# Mutating a helical minibinder against RecR

The starting design was a 77-residue minibinder whose second and third helices lay against a largely helical patch of recombination protein RecR from Candidatus Troglogloeales bacterium. The target sequence may represent a single domain of that protein.

Target: MEKKGVFNTLIEQLMALPGVGKKTAERYAFFILKMPEEQARTIATAITDAKDKLRHCKICNNMTEAEVGTPTAVCKICANGARDPQKILVVEEANTLYAIEKSGEYKGLYHVLHGTYSPLSDNGHEGTSASINGLMERIKQGMSFGISEVILAVSPNIDGEATALYLTRMIKPFGVKVTRIACGIPAGSDIEYADEVTLIKSLEGRRDV

Starting design: QSLEDQVEEVVEAAMRNDNRATAMEDLDRRLDRLMAALEAAEAGDGGDDSIERRFELDQRLIDRVVAELQRYGRRNQ

In silico complex, binder last:
């Protein structure tokens, strides 16, 4: 068997990325070769640092930093004893978590799915399915210490609705209240331009005056 | 009639409603009825009516429903 040269190995590794074919990988490989050596080493270090230091929080599955060699990590939110442990807000992505945190108004804990539940496309042991399994174990373990509510913040599309249906049916047998984040017409918006789903959800959320 | 056929029929029937919130509520009610029928069939077959068995049935049922709901969504995009 013939050994592969270092340039061809680089191309092959770049082709492992989704959406990167041979021509694209060749362009990237040549670009990396002509950049200053320090800059190329910074890219390589960023890749290894991300793999070595970023972990999913063992409790809520959020991305968090941990020291190299540490087998598990707990994010700063889960580690914060001032948080209300009785509420778990389920989000599809970490950026939603940080958007909600920016307001400072939510005092409970989170759980991050990293996607939507899809038994058609999911391999069953990674990604969203693994996060859902972790959520179920977390609820089971928290029953003795009073998890009282799971709040769903999923996308208002068919994939989000399917995920919400799944979670609701799986969680309710534990006797935990399941709610969803309310939709409303944004401040400064005209009702006339709101989409159908937003209008329906806003009407359902109407209040006595 | 296979479970897969029953699930497809339930999803199609619920999703005929153009209002998505109403359709999802109807789907949930239809799932409760389907689950009850599955439990009754198992009891009539002399099977164990344990809490663990009902939980397993509901998990398998909901997985099939989620899959069919997402297939429905792809067909109607």
């Amino acid at each position: 068997m013939e050994k592969k040269g270092v340039f061809n190995t680089l191309i092959e590794q770049l082709m492992a990325l989704p959406g990167v074919g041979k021509k694209t990988a060749e362009r990237y490989a040549f670009f990396i070769l002509k950049m200053p050596e320090e800059q190329a080493r910074t890219i390589a270090t960023a890749i290894t640092d991300a793999k070595d230091k970023l972990r999913h929080c063992k409790i809520c599955n959020n991305m968090t930093e941990a020291e190299v060699g540490t087998p598990t990590a707990v994010c700063k939110i889960c580690a914060n004893g001032a948080r209300d442990p009785q509420k778990i807000l389920v989000v599809e992505e970490a950026n939603t978590l940080y958007a909600i945190e920016k307001s400072g108004e939510y005092k409970g804990l989170y759980h991050v799915l990293h996607g939507t539940y899809s038994p058609l496309s999911d391999n069953g042991h990674e990604g969203t399915s693994a996060s859902i399994n972790g959520l179920m174990e977390r609820i089971k373990q928290g029953m003795s210490f009073g998890i009282s509510e799971v709040i769903l913040a999923v996308s208002p599309n068919i994939d989000g609705e399917a995920t919400a249906l799944y979670l609701t049916r799986m969680i309710k047998p534990f006797g935990v209240k399941v709610t969803r984040i309310a939709c409303g017409i944004p401040a400064g918006s005209d009702i006339e331009y709101a989409d159908e789903v937003t209008l329906i959800k806003s009407l359902e959320g109407r209040r006595d005056v | 009639q296979s479970l897969e056929d029953q699930v497809e029929e339930v999803v199609e029937a619920a999703m005929r409603n153009d209002n998505r919130a109403t359709a999802m509520e109807d789907l949930d009610r239809r799932l409760d009825r389907l689950m009850a029928a599955l439990e009754a069939a198992e009891a009539g077959d002399g099977g164990d009516d344990s809490i663990e068995r009902r939980f397993e049935l509901d998990q398998r049922l909901i997985d099939r429903v989620v899959a069919e709901l997402q297939r429905y969504g792809r067909r109607n995009q």

On binder helix 2, M24, L27 and L31 rested against the target's E161, L165 and R169. The binder's D28, D32 and D58 formed salt bridges with that same arginine. Helix 3 ran from the target's M170, past Y166 and A162, to a stretch spanning Y117 to L120, where the binder's D63 and Q70 made hydrogen bonds.

All structures and binding outcomes here were predicted by computation, and none was measured. Each round mutated the best design so far and was compared with it.

## Round 1: D28E+A67M

With D28E+A67M, the modelled interaction became much weaker, and the pair was dropped. D28 on helix 2 had bridged to the target's R169, while A67 on helix 3 had touched the target's P119 and L120. Both mutations lengthened a side chain, which could have misplaced the charge or crowded the nonpolar contact. The variant had no reliable pose, and neither mutation could be blamed individually.

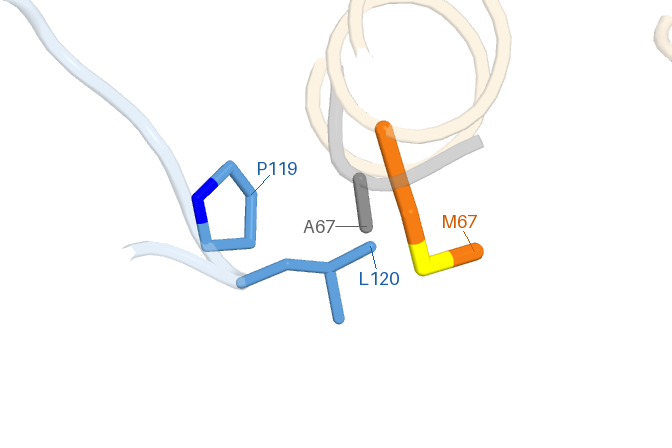
A67M beside target P119 and L120, with the old side chain gray, the new one orange and target residues blue. In every panel, a dashed line is a polar contact in that particular model; the text follows the consensus of the predictions, so the two can differ.

## Round 2: D32S

D32S also weakened the modelled interaction sharply and was discarded. Serine removed the helix 2 carboxylate that had paired with the target's R169, and no convincing complex was predicted. A short, neutral hydroxyl cannot replace a salt bridge, so this charge appeared to matter even with D28 and D58 still present.

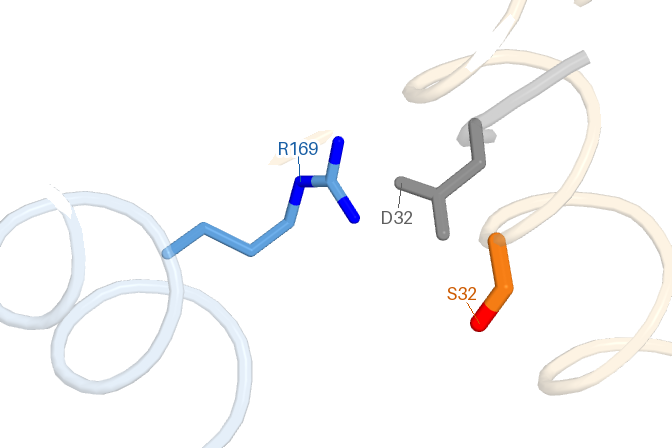
D32S near target R169, with the variant laid onto the earlier design's pose.

## Round 3: A67I

A67I made the modelled interaction stronger and was carried forward. Like alanine, isoleucine lay against the target's P119 and L120. The partners were unchanged, but the larger, branched side chain probably covered their nonpolar surfaces more fully.

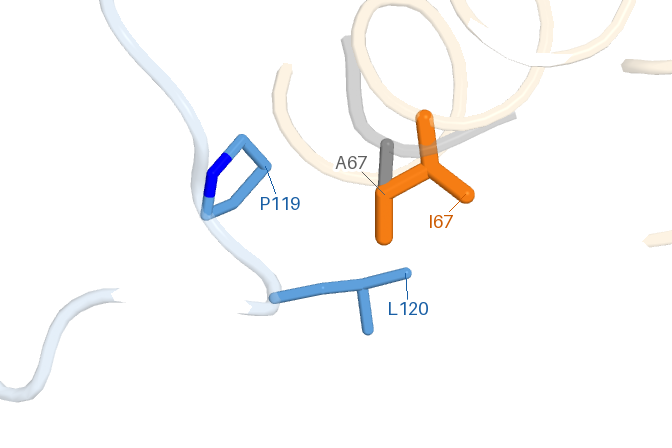
A67I beside target P119 and L120.

## Round 4: I62S

The modelled interaction strengthened again with I62S, which joined A67I in the best design so far. In the middle of helix 3, isoleucine had contacted the target's L165, Y166 and R169, whereas serine kept only Y166. Elsewhere, the binder's L69 regained contact with target I158, while its R20 left I158 and its L31 left target L165.

These contacts did not readily explain the gain. One possibility was that a smaller side chain gave the helices room to settle around R169.

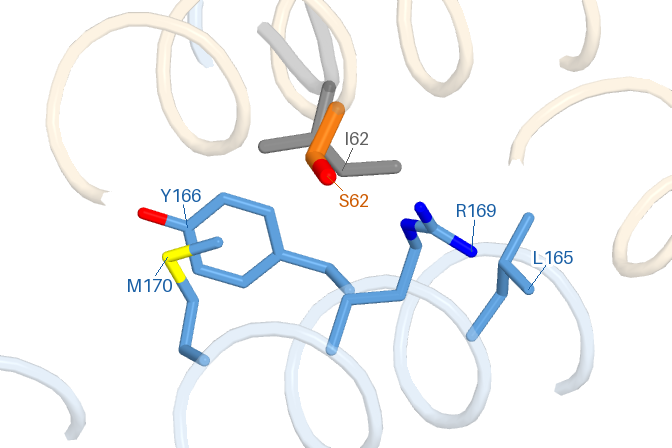
I62S among target L165, Y166, R169 and M170.

## Round 5: D58L+S62Q

D58L+S62Q left the modelled interaction far weaker and was not kept. D58 on helix 3 had paired with the target's R169 and touched M170, and S62 had rested on target Y166. Leucine removed a negative charge, while glutamine put bulk back at position 62. Either could have contributed, and the variant's placement was too uncertain to tell.

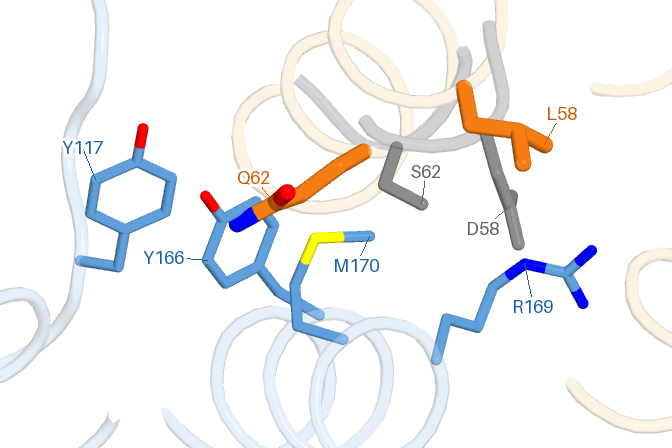
D58L+S62Q near target Y117, Y166, R169 and M170, with the variant laid onto the earlier design's pose.

## Round 6: Q59K+Q70R

Q59K+Q70R produced a stronger modelled interaction, and both helix 3 mutations were retained. K59 lay against the target's M170 just as glutamine had. R70 preserved glutamine's hydrogen bond to the backbone of target Y117 and its contact with S118, then added a hydrogen bond to T116 and a salt bridge with D159.

Arginine's reach and positive charge suit a site that combines hydrogen-bond acceptors with an acid. That made Q70R the likelier source of the gain, although it was not tested alone.

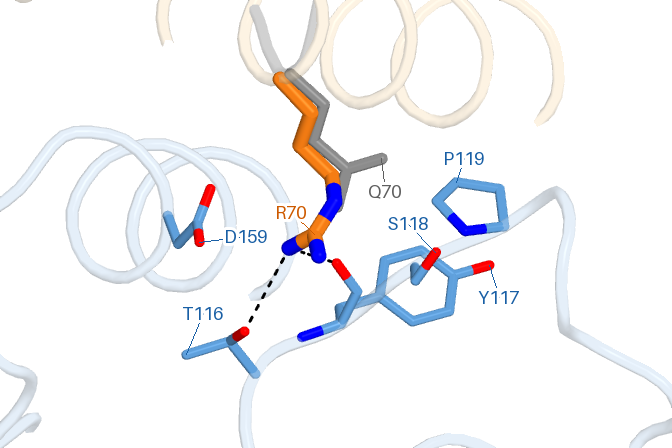
Q70R with target T116, Y117, S118, P119 and D159.

## Round 7: L61I

L61I left the modelled interaction essentially unchanged and was not adopted. Neither residue at this helix 3 position made a lasting contact with the target, so exchanging similar hydrophobic side chains presumably had little to affect.

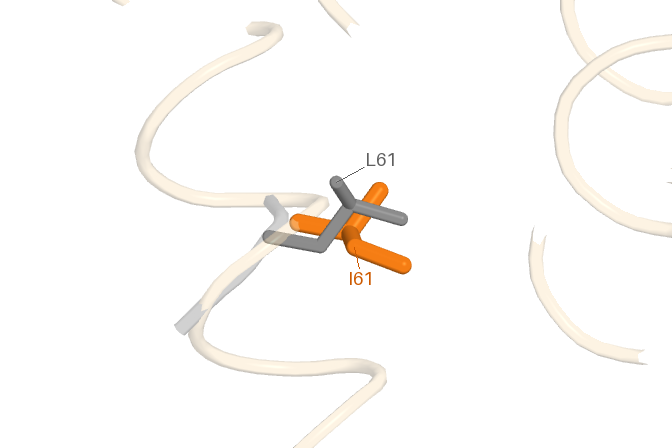
L61I, with no target residue close enough to be drawn.

## Round 8: L69N

After L69N, the modelled interaction was far weaker, so leucine stayed. On helix 3 it had nestled against the target's I158 and A162, and without it no dependable pose emerged. Asparagine is similar in size but polar, and these nonpolar side chains offer its amide no hydrogen-bond partner. The result suggested that L69 was a hydrophobic anchor.

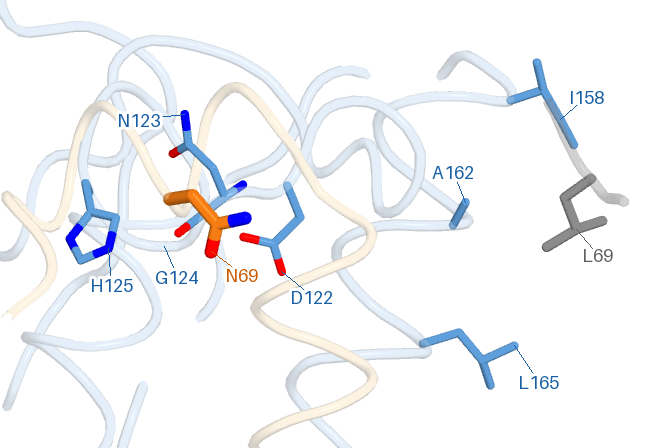
L69N near target D122 to H125, I158, A162 and L165, with the variant laid onto the earlier design's pose.

## Round 9: D63Y+V66M

D63Y+V66M greatly weakened the modelled interaction and was set aside. On helix 3, D63 had hydrogen-bonded to the target's Y117 and touched P119. Tyrosine instead met target E126, G127, T128 and Y166, with a hydrogen bond to the G127 backbone. V66 had fitted among target Y117, P119, A162 and Y166, while methionine kept the latter pair and reached I132.

The changes spread along the binder. I67 lost target L120, and R70 lost the Y117 backbone and S118. New hydrogen bonds formed from R70 to target T163 and from S62 to target R169, and R70 also packed against D159. These additions apparently could not make up for losing hold of the Y117 to L120 stretch.

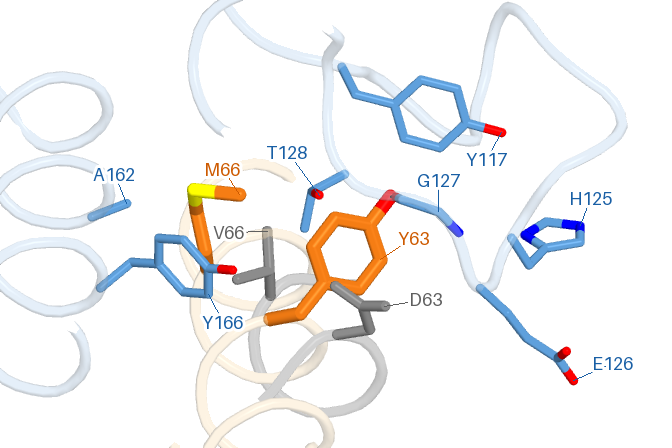
D63Y+V66M with target Y117, H125 to T128, A162 and Y166.

## Round 10: M35E

The modelled interaction got weaker with M35E, and the mutation was dropped. Methionine on helix 2 had only grazed the target's R169, whereas glutamate formed a salt bridge with it. That new contact did not account for the decline. With the binder's D28, D32 and D58 already around the arginine, another acid may have brought more repulsion than attraction.

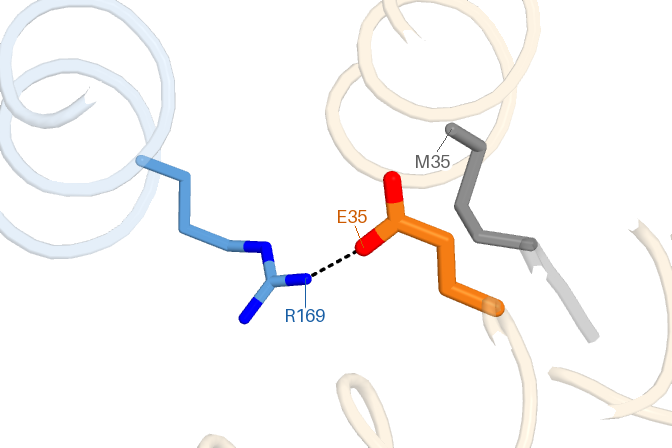
M35E beside target R169.

## Round 11: R20L+A21R

R20L+A21R made no appreciable difference to the modelled interaction and was not carried forward. At the start of helix 2, R20 had lain against the target's E161, and leucine kept that contact while adding N157. A21 had made no steady contact, but arginine brought a positive charge close to the target's R207. A small packing gain may have offset the repulsion, or both may have mattered little.

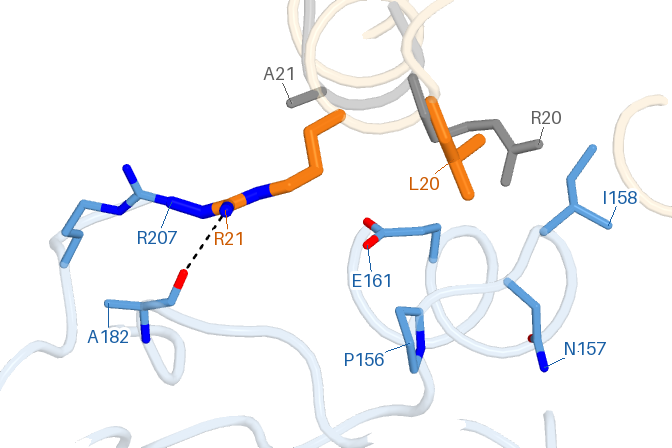
R20L+A21R near target P156, N157, I158, E161, A182 and R207.

## Round 12: L31E+V66L

A much weaker modelled interaction followed L31E+V66L, and the pair was rejected. L31 on helix 2 had packed against the target's L165 and R169, so glutamate put a charge at a partly nonpolar contact, beside the existing acids. Leucine may also have been too large for V66's place among target Y117, P119, A162 and Y166. No trustworthy pose was found, and the two effects could not be separated.

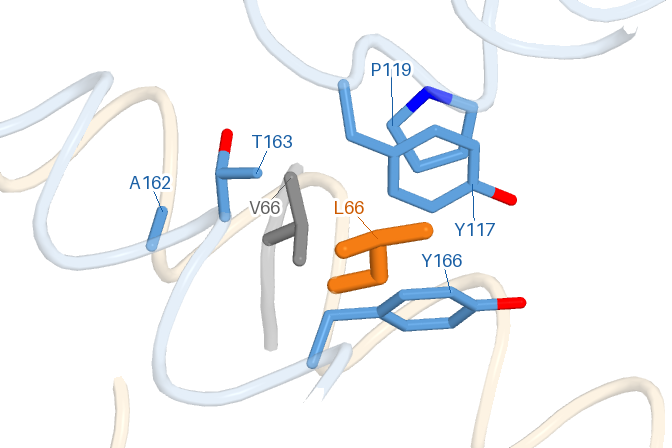
V66L near target Y117, P119, A162, T163 and Y166, with the variant laid onto the earlier design's pose.

## Round 13: Y72W

With Y72W, the modelled interaction stayed about level, and tyrosine was kept. Both aromatic side chains, near the end of helix 3, leaned on the target's I158. The binder's D63 also picked up packing against target Y117. The larger ring seemed to be tolerated without offering an advantage.

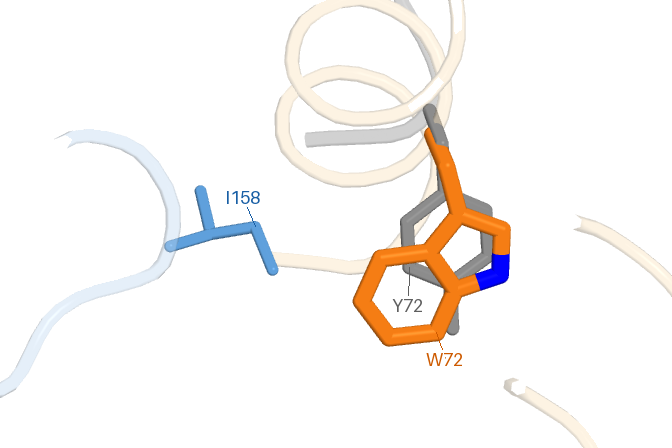
Y72W beside target I158.

## Round 14: D58Y

D58Y made the modelled interaction far weaker and was discarded. Tyrosine packed against the target's R169 and P173, but gave up aspartate's salt bridge with R169 and its contact with M170. This single mutation showed the position's sensitivity more clearly than round 5 had. Both variants removed the acid, suggesting that nonpolar packing was a poor substitute for it.

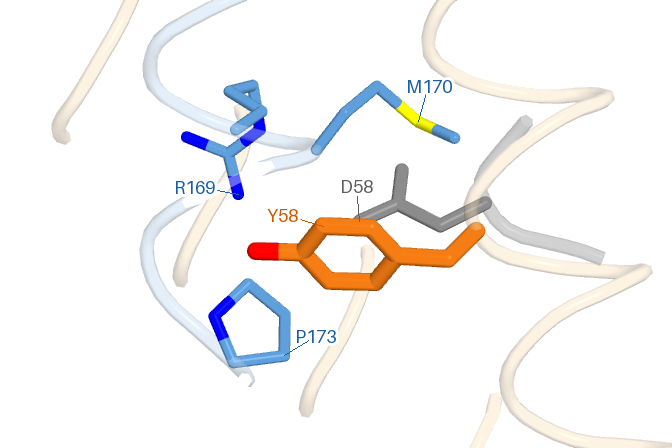
D58Y with target R169, M170 and P173.

## Round 15: D63A+V66D

The modelled interaction weakened severely with D63A+V66D, which was not kept. Alanine could not make D63's hydrogen bond to the target's Y117, and aspartate placed a charge where valine had met target Y117, P119, A162 and Y166. Both changes were plausibly costly, but the variant had no credible pose from which to judge them.

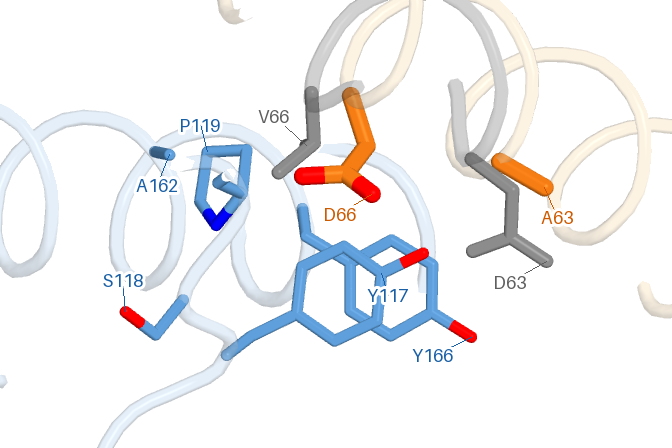
D63A+V66D near target Y117, S118, P119, A162 and Y166.

## The final design

The best design overall carried Q59K+I62S+A67I+Q70R, all on helix 3. Its modelled interaction was far stronger than that of the starting design, and its interface was predicted with confidence.

Final design: QSLEDQVEEVVEAAMRNDNRATAMEDLDRRLDRLMAALEAAEAGDGGDDSIERRFELDKRLSDRVVIELRRYGRRNQ

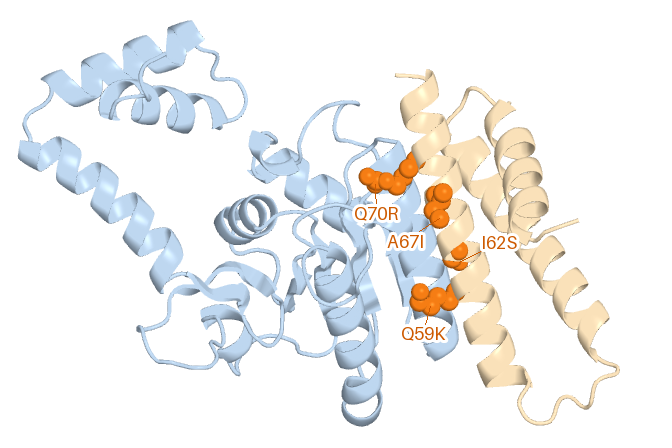
The whole final complex, with the target pale blue, the binder pale orange and side chains that differ from the start shown as orange spheres.

## What this target wants from a binder

The predictions favored acids at binder positions 32 and 58, which joined D28 around the target's R169. Replacing either was very costly, yet adding another acid at 35 also weakened predicted binding.

They favored hydrophobic side chains on the neighboring surfaces, with leucine at 69 against target I158 and A162, and isoleucine at 67 against target P119 and L120. A small serine was preferred to isoleucine at 62, beside target Y166. Arginine at 70 appeared well matched to target T116, the Y117 backbone and D159, though it was introduced together with K59.

Binder L31, D63 and V66 also seemed worth preserving, for packing on target L165, hydrogen bonding to Y117 and fitting between P119 and Y166, respectively. Every variant that changed them fared much worse, but always with two mutations at once. The substitutions tried at 20, 21, 61 and 72 had little net effect.

The predictions therefore argued against disturbing the acids around R169, putting polar groups on the nonpolar contacts, or trading the hold on target Y117 to L120 for new contacts elsewhere.